Client: The target is an acetyltransferase from Alphaproteobacteria, possibly one domain of it: MITYRDAIPTDAAGMSRVLQDIITLTGRQRASDEAFCLRSYIENPANVKCTVAVDEAGQVMGFQSLTIAGPDNAYGTPEGWGSIGTHVSPAAHGRGIGRTLFQHTRAAAEGAGVEQIDASIGADNPEGQGYYGAIGFATWREANGRVQKVFRIAK

The starting minibinder has 72 residues: QPPTPEEREFARRLAASDAGPYEKIKAYRRFLNEHGAKSFSPLMKQLKRDFQKLLLRASEAYWREHGRAFEQ

Predicted complex (target, then binder):
């Protein structure tokens, strides 16, 4: 049984483990330490929502963050769009976790008046590109080694 | 659609509040999580716009410092 809830500070260690497991599997390097997770996903003032998927033992299986994109953001996301990040443990793939995480994220975006959500995905990350495509994101920009896909919130 | 009593009360509390931006953001999150998808009133639309502006203002230095480090 998988529980989906808002991230709390004690989840930062589990979120770090998820990111590190993805790095080990894929070789794609990124910031992944516990302090980064706490700062970026839990304490970030721009956060609209961060949902964790947790197993019966209390282990974090995945998480998805939604922030409001600022004017000088790293990805060229239009200001005021949502900016999404999705991270699912490789050991938990194939269980619909990413799709369920997005149900929570989409609801939060709707409640907050976000009309577009941008995902900025590495060109070297076909799995991420496939995930966002499968849940209804469409490519709107390809540049600088990244593919950006947008989900438009229906009225 | 006219505003609900809950929308009016929330707006009144915010206008009277001298709480800092972070406490106001928490209050917005709680209110919008409960009510934000249920209403399309002009007041609800304004509350959502105000929330987004508050998030951007409160996080501006944070975005400048950390925005390039975020991963998808």
């Amino acid at each position: 049984m998988i529980t989906y809830r808002d991230a709390i500070p004690t989840d930062a260690a589990g979120m770090s483990r998820v990111l590190q497991d993805i790095i080990t599997l894929t070789g794609r390097q990124r910031a992944s330490d516990e302090a980064f997770c706490l700062r970026s996903y839990i304490e970030n003032p721009a956060n609209v929502k961060c949902t964790v998927a947790v197993d019966e033992a209390g282990q974090v299986m995945g998480f998805q963050s939604l922030t409001i994109a600022g004017p000088d953001n790293a990805y060229g996301t239009p200001e005021g769009w949502g900016s999404i990040g999705t991270h699912v443990s490789p050991a938990a793939h194939g269980r619909g976790i990413g799709r369920t995480l997005f149900q929570h994220t989409r609801a939060a975006a709707e409640g907050a008046g976000v009309e577009q959500i941008d995902a900025s995905i590495g060109a070297d990350n076909p799995e991420g590109q496939g995930y966002y495509g499968a849940i209804g994101f469409a490519t709107w920009r390809e540049a600088n080694g990244r593919v950006q896909k947008v989900f438009r919130i229906a009225k | 659609q006219p505003p609900t009593p809950e929308e009016r009360e929330f707006a009144r509390r915010l206008a009277a509040s001298d709480a800092g931006p972070y406490e106001k953001i928490k209050a917005y999150r709680r209110f919008l999580n409960e009510h934000g998808a249920k209403s399309f009133s002009p007041l609800m639309k304004q509350l959502k716009r105000d929330f987004q502006k508050l998030l951007l203002r409160a996080s501006e230095a944070y975005w400048r410092e950390h925005g390039r480090a975020f991963e998808q």

Where does it sit?

Consultant: Its helix 2 meets target N47, while helix 3 runs across target residues 110 to 113, I68 and the loop around P45. Its tail reaches target R30 and Y75. All structures and binding effects here are computed, so however plausible, they remain unmeasured.

Client: Binder I25, in helix 2, grazes target P45. How does I25L rank against the parent sequence?

Consultant: They look equivalent in the predictions. Leucine rests more fully against target P45, but the similarly sized side chains seem interchangeable. The parent sequence stays.

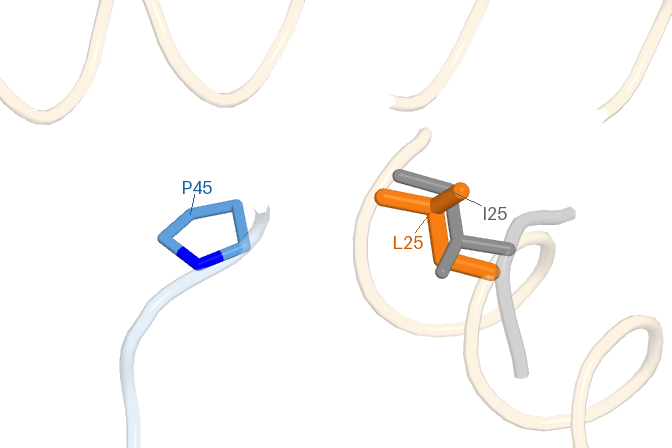
I25L beside target P45, with the old side chain gray, the new one orange and target residues blue. Dashes in these pictures mark polar contacts in a single prediction; the text counts only contacts that most of the models share.

Client: In the tail, F70 hydrogen-bonds through its backbone to target Y75. Would F70D disrupt binding?

Consultant: No, predicted binding looks undisturbed. Aspartate makes no lasting contact, and binder E71 leaves target R30, suggesting that these tail contacts contribute little here. The substitution isn't kept.

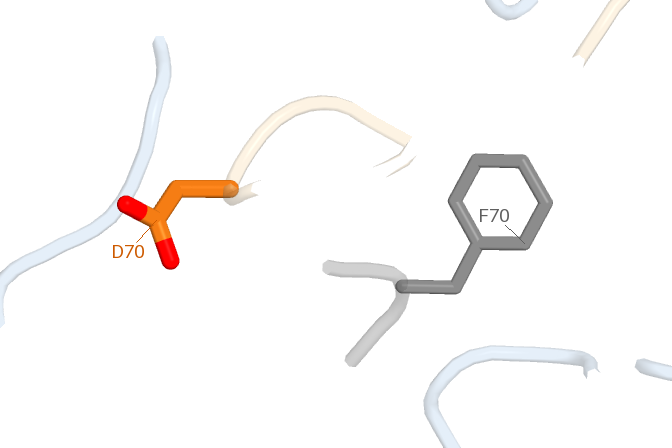
F70D, with the old binder laid onto the new pose and no target residue close enough to draw.

Client: Binder Y22 brushes target E43, and R29 bonds to target N47's backbone. In the tail, E71 contacts target R30 and Y75, and Q72 skims target S83 and its surroundings. What happens with Y22H/R29P/E71G/Q72S?

Consultant: Predicted binding decreases sharply, and the design has no reliable placement. Proline may distort helix 2 while removing arginine's hydrogen bond, but the four effects can't be separated.

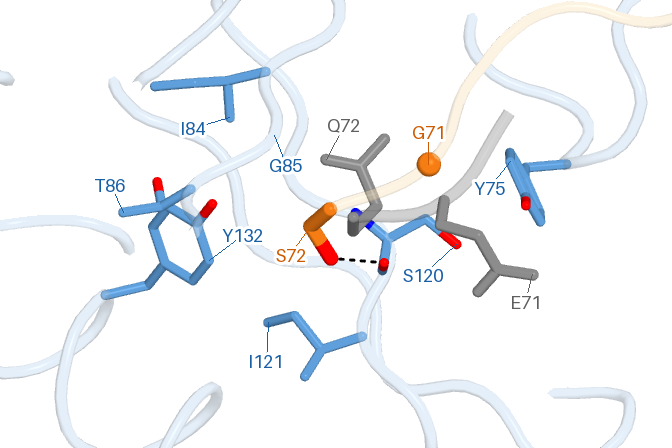
Q72S and E71G, with target residues including Y75, I84 and G85.

Client: Does K48R/A58E/R68A/Q72M cost us anything? Binder K48 bonds to target E110's backbone, A58 grazes target P45, Q72 makes only light contacts, and R68 has no steady partner.

Consultant: Yes, some predicted binding is lost. The pose is too uncertain for contacts to explain why.

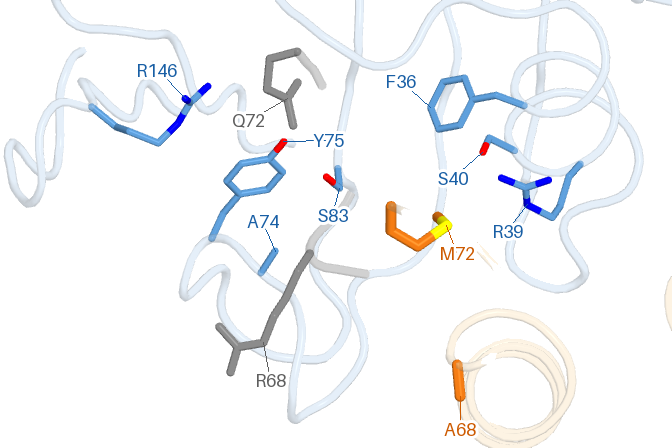
Q72M and R68A laid onto the earlier pose, near target F36, Y75 and S83.

Client: L55, in helix 3, rests against target I68. Tighter or looser after L55F?

Consultant: Much looser, as modelled, with no dependable pose. The ring probably needs more room than this part of the interface offers.

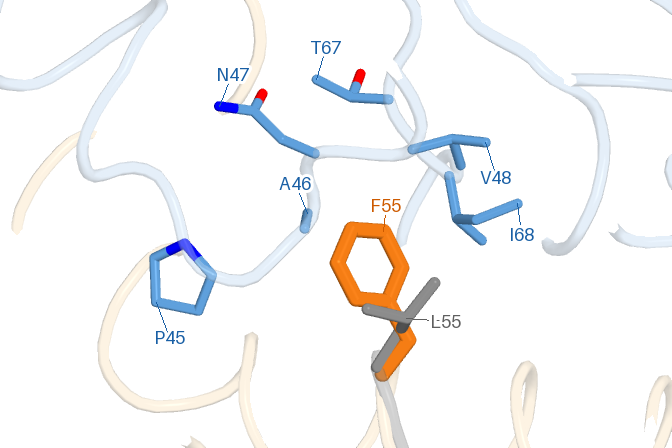
L55F laid onto the earlier pose, near target P45, A46 and I68.

Client: Binder A58 only just reaches target P45. Which binds more strongly, A58E alone or the parent sequence?

Consultant: Neither, by prediction, so the parent sequence stays. Glutamate lies against target P45 and binder Y62 gains target E43, while binder E71 loses target R30. These changes may cancel out.

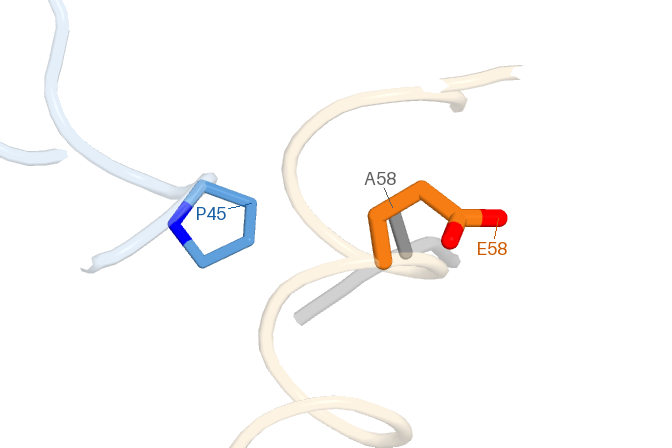
A58E beside target P45.

Client: Would Y22R/I25L/A58V/F70P disrupt binding? Binder Y22 lightly touches target E43, binder I25 and A58 graze target P45, and F70's backbone bonds to target Y75.

Consultant: No, it greatly enhances predicted binding and becomes the parent sequence. Binder R22 and V58 meet target P45, and P70 sits against target F36. Binder Q72 now bonds to the backbone of target S83 and lies against target I84 and G85. Proline may steer the tail into place, though this design doesn't isolate its share.

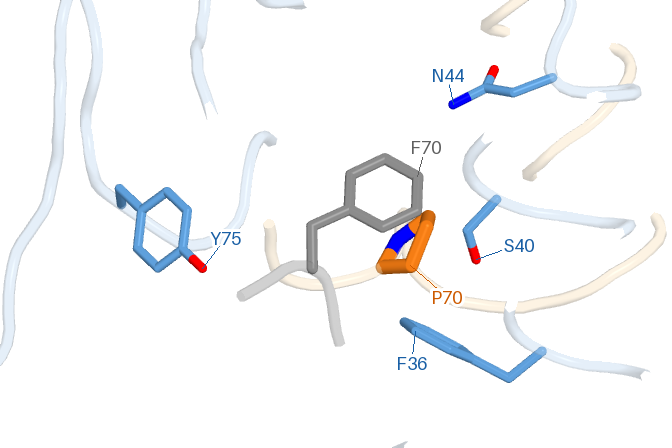
F70P among target F36, S40, N44 and Y75.

Client: Suppose I introduce P70T, replacing that proline against target F36. What happens?

Consultant: Predicted binding decreases. Threonine scarcely reaches target F36, and binder Q72 loses its hold on target S83 through G85. That supports the idea that proline's rigidity positions the tail's end.

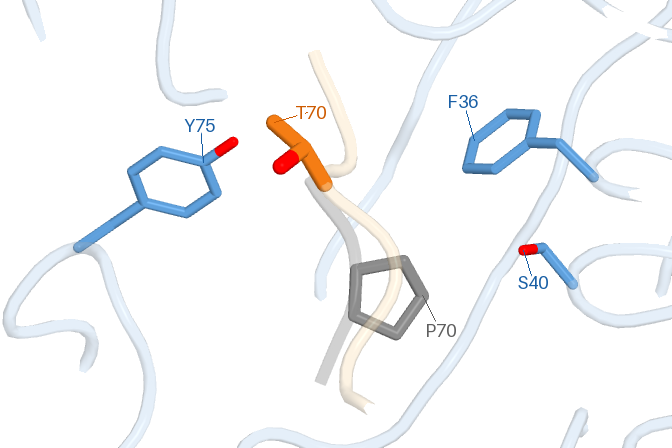
P70T near target F36, S40 and Y75.

Client: Binder R22 and Y62 both lean on target P45, L32 brushes target G111 and A112, and P3 has no stable contact. Is there a cost to P3F/R22Y/L32F/Y62F?

Consultant: Yes, a large predicted loss, with no trustworthy pose. Extra bulk at binder position 32 might contribute, but no substitution can be singled out.

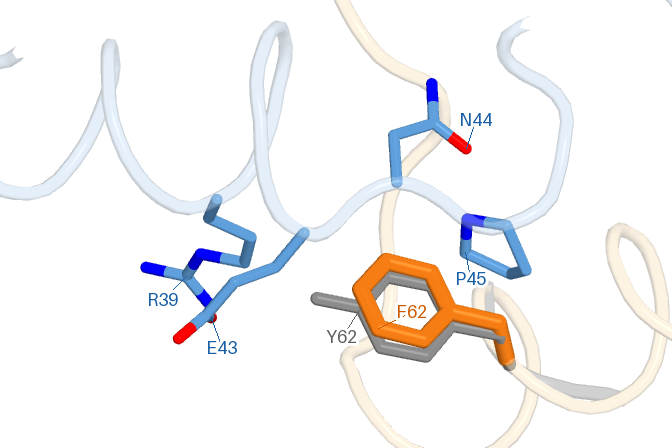
Y62F near target R39, E43, N44 and P45.

Client: Q52, in helix 3, hydrogen-bonds to the backbone of target A112 and G113. Tighter or looser after Q52F?

Consultant: Tighter, by prediction, and it joins the parent sequence. The ring settles against target I68, G80, G113 and V114, and binder E71 gains a salt bridge to target R30. Covering that largely nonpolar patch probably outweighs the lost hydrogen bonds, including binder K48's to target E110.

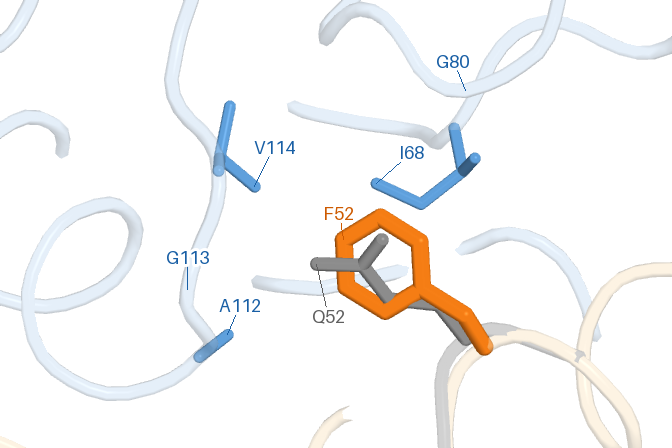
Q52F among target I68, G80, A112, G113 and V114.

Client: Binder L32, V58 and P70 now touch target A112, P45 and S40 respectively, while Q72 has a hydrogen-bond network including target S65, T67 and S83. How does L32M/V58F/P70T/Q72F rank?

Consultant: The parent sequence is predicted to bind far more strongly, and this design can't be placed with confidence. P70T is unfavorable alone, and phenylalanine cannot make glutamine's side-chain hydrogen bonds, so the tail is a plausible cause.

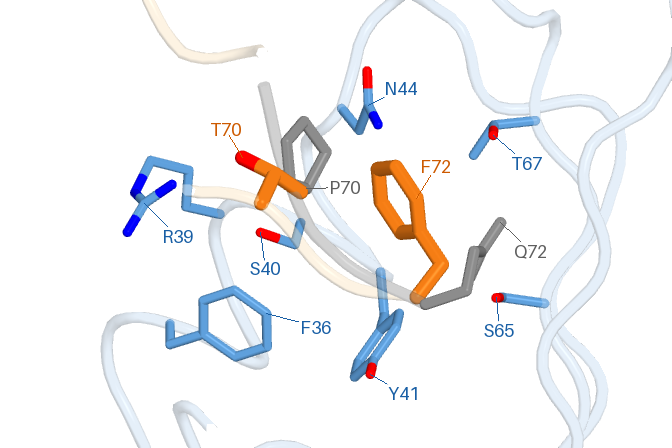
Q72F and P70T, with target residues including F36, S40, S65 and T67.

Client: Binder L55 lies against target A46 and I68. Would L55A disrupt binding?

Consultant: No, it enhances modelled binding and is carried forward. Alanine itself hardly touches the target, but binder F51 gains target I68, Y62 bonds to target E43, and Q72 meets target Y75. Given the result with phenylalanine, a small residue here probably lets its neighbors seat better.

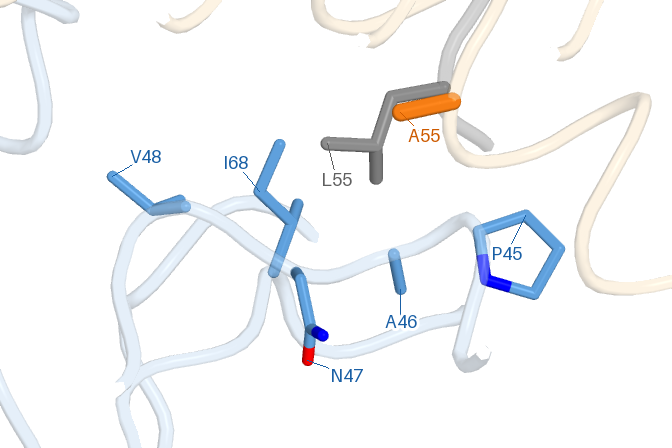
L55A near target P45, A46 and I68.

Client: Binder Y62 has that bond to target E43 and rests on target R39 and P45. What happens with Y62F alone?

Consultant: Predicted binding stays put. The ring still contacts all three, so the hydroxyl seems dispensable. The parent sequence keeps tyrosine.

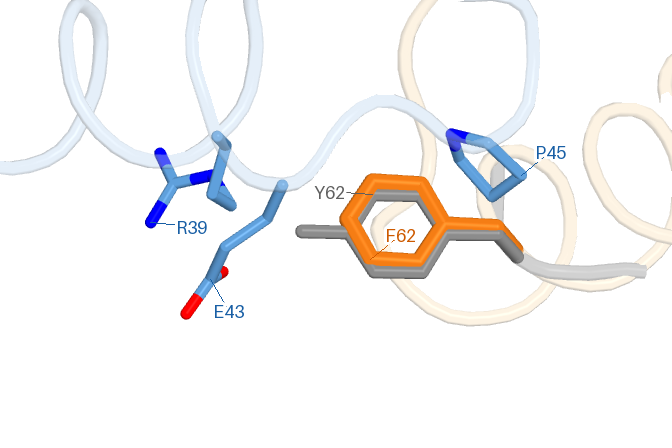
Y62F beside target R39, E43 and P45.

Client: Binder R68 and E71 form salt bridges with target D33 and R30 respectively, K48 touches target A112, and loop residue A37 grazes target G111. Does A37R/K48Q/R68A/E71A cost us anything?

Consultant: No, predicted binding holds, though the design isn't adopted. Both bridges disappear, while binder R37 reaches target A107 and E110, and Q48 bonds to target G111's backbone. Either the gains compensate or the bridges matter little.

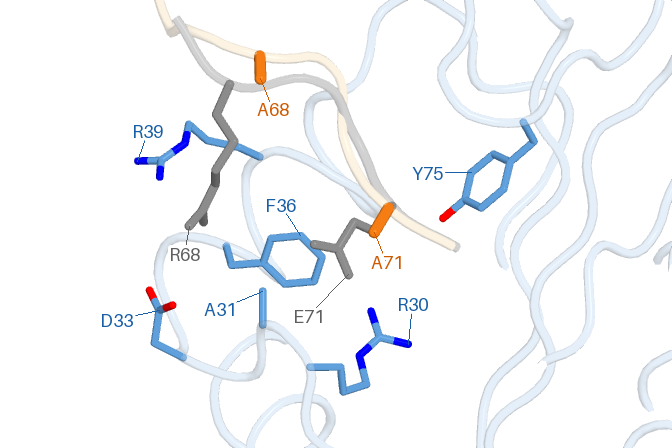
E71A and R68A, with target residues including R30, D33 and F36.

Client: R22, in helix 2, now just brushes target E43. Tighter or looser after R22H?

Consultant: Neither, really, in the predictions. Histidine lies against target P45, and arginine's charge appears unnecessary. The parent sequence is unchanged.

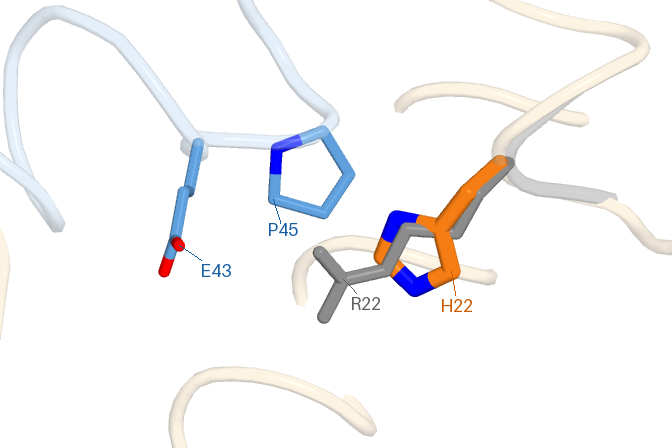
R22H beside target E43 and P45.

Client: Binder G36 skims target G111, F52 covers the patch around target I68, Y62 bonds to target E43, and W63 contacts target R39, S40 and N44. How does G36Q/F52I/Y62W/W63Y rank?

Consultant: The parent sequence is far stronger, as computed. Binder I52 keeps only target I68, and Y63 barely reaches target N44, losing a hydrogen bond. Binder Q36 and W62 both make contact, so I suspect positions 52 and 63, although neither is isolated.

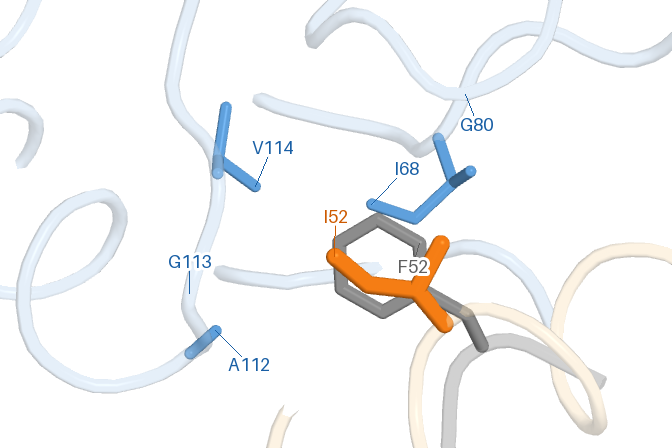
F52I among target I68, G80, A112, G113 and V114.

Client: Would Y62D disrupt binding? It replaces the ring beside target R39, E43 and P45.

Consultant: Yes, predicted binding is severely disrupted, leaving no credible pose. Since phenylalanine is tolerated, the likely causes are losing the ring and putting a negative charge near target E43.

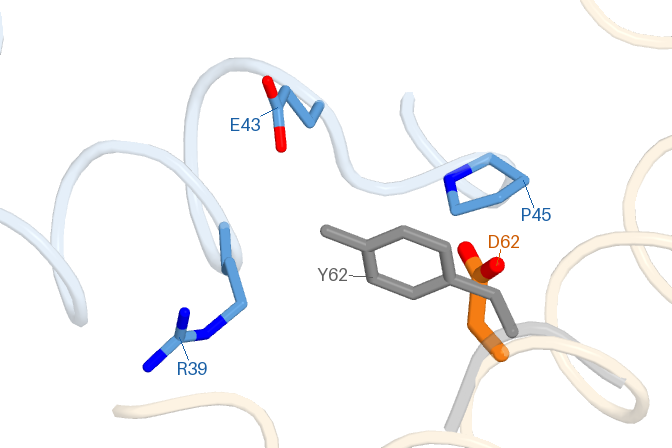
Y62D laid onto the earlier pose, beside target R39, E43 and P45.

Client: Binder L25 sits on target P45, F51 and F52 share target I68, and R68 pairs with target D33. What happens with L25Y/F51Y/F52W/R68K?

Consultant: Predicted binding falls steeply, and the placement is uncertain. Three enlarged side chains may overcrowd the interface, but their individual effects are unknown.

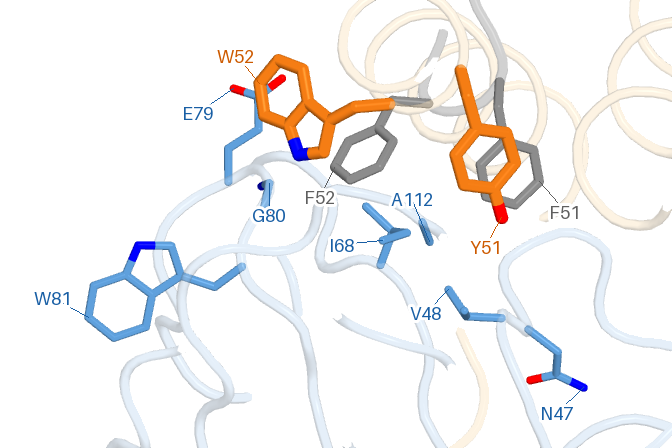
F52W and F51Y, with target residues including I68, G80 and A112.

Client: Does L25V, at that same contact with target P45, cost us anything?

Consultant: Yes, much of the predicted binding is lost. Valine only grazes target P45, binder Y62 loses its bond to target E43, and Q72 rests less on target S83. Isoleucine and leucine look equivalent in the starting design, so shorter reach is a likelier cause than branching.

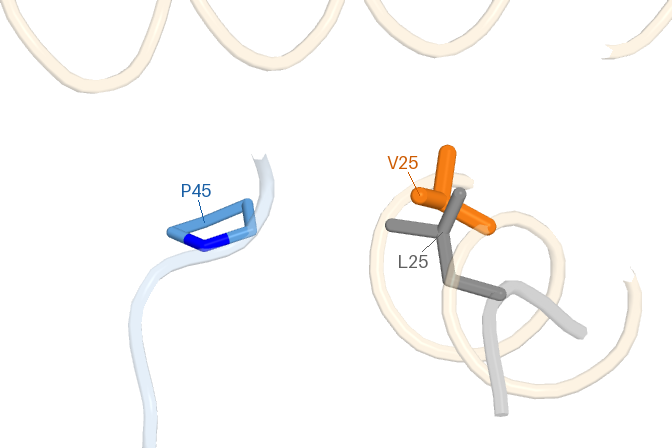
L25V beside target P45.

Client: Which design ranks best overall?

Consultant: The one carrying Y22R/I25L/Q52F/L55A/A58V/F70P, with a confidently modelled interface and far better predicted binding than the start: QPPTPEEREFARRLAASDAGPREKLKAYRRFLNEHGAKSFSPLMKQLKRDFFKLALRVSEAYWREHGRAPEQ

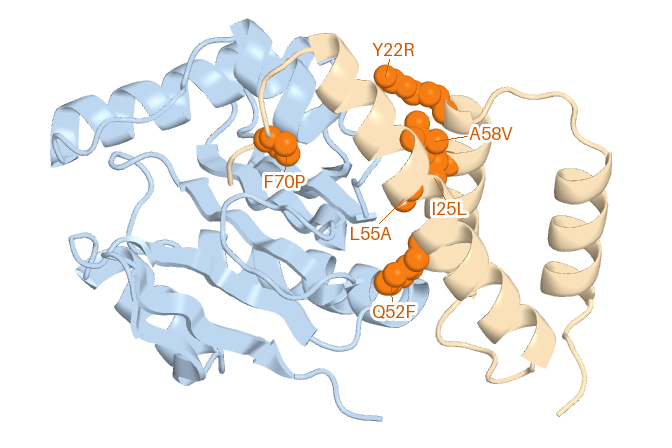
The final complex, with the target pale blue, the binder pale orange and side chains that differ from the start as orange spheres.

Client: What does this target want from a binder?

Consultant: In helix 3, the predictions favor phenylalanine at 52 against target I68 and V114, a small residue at 55, and tyrosine or phenylalanine at 62. Around target P45, they favor leucine's reach at binder position 25, accompanied by V58. Binder R29 and W63 hydrogen-bond to the same target loop, though neither is varied alone.

In the tail, they favor proline at 70, apparently positioning Q72 for hydrogen bonds with target S65, T67 and S83. The charge at binder position 22 looks negotiable, as do the tail's salt bridges, at least alongside other substitutions. The predictions argue against a bulky ring at 55, aspartate at 62, valine at 25 and threonine in place of proline at 70.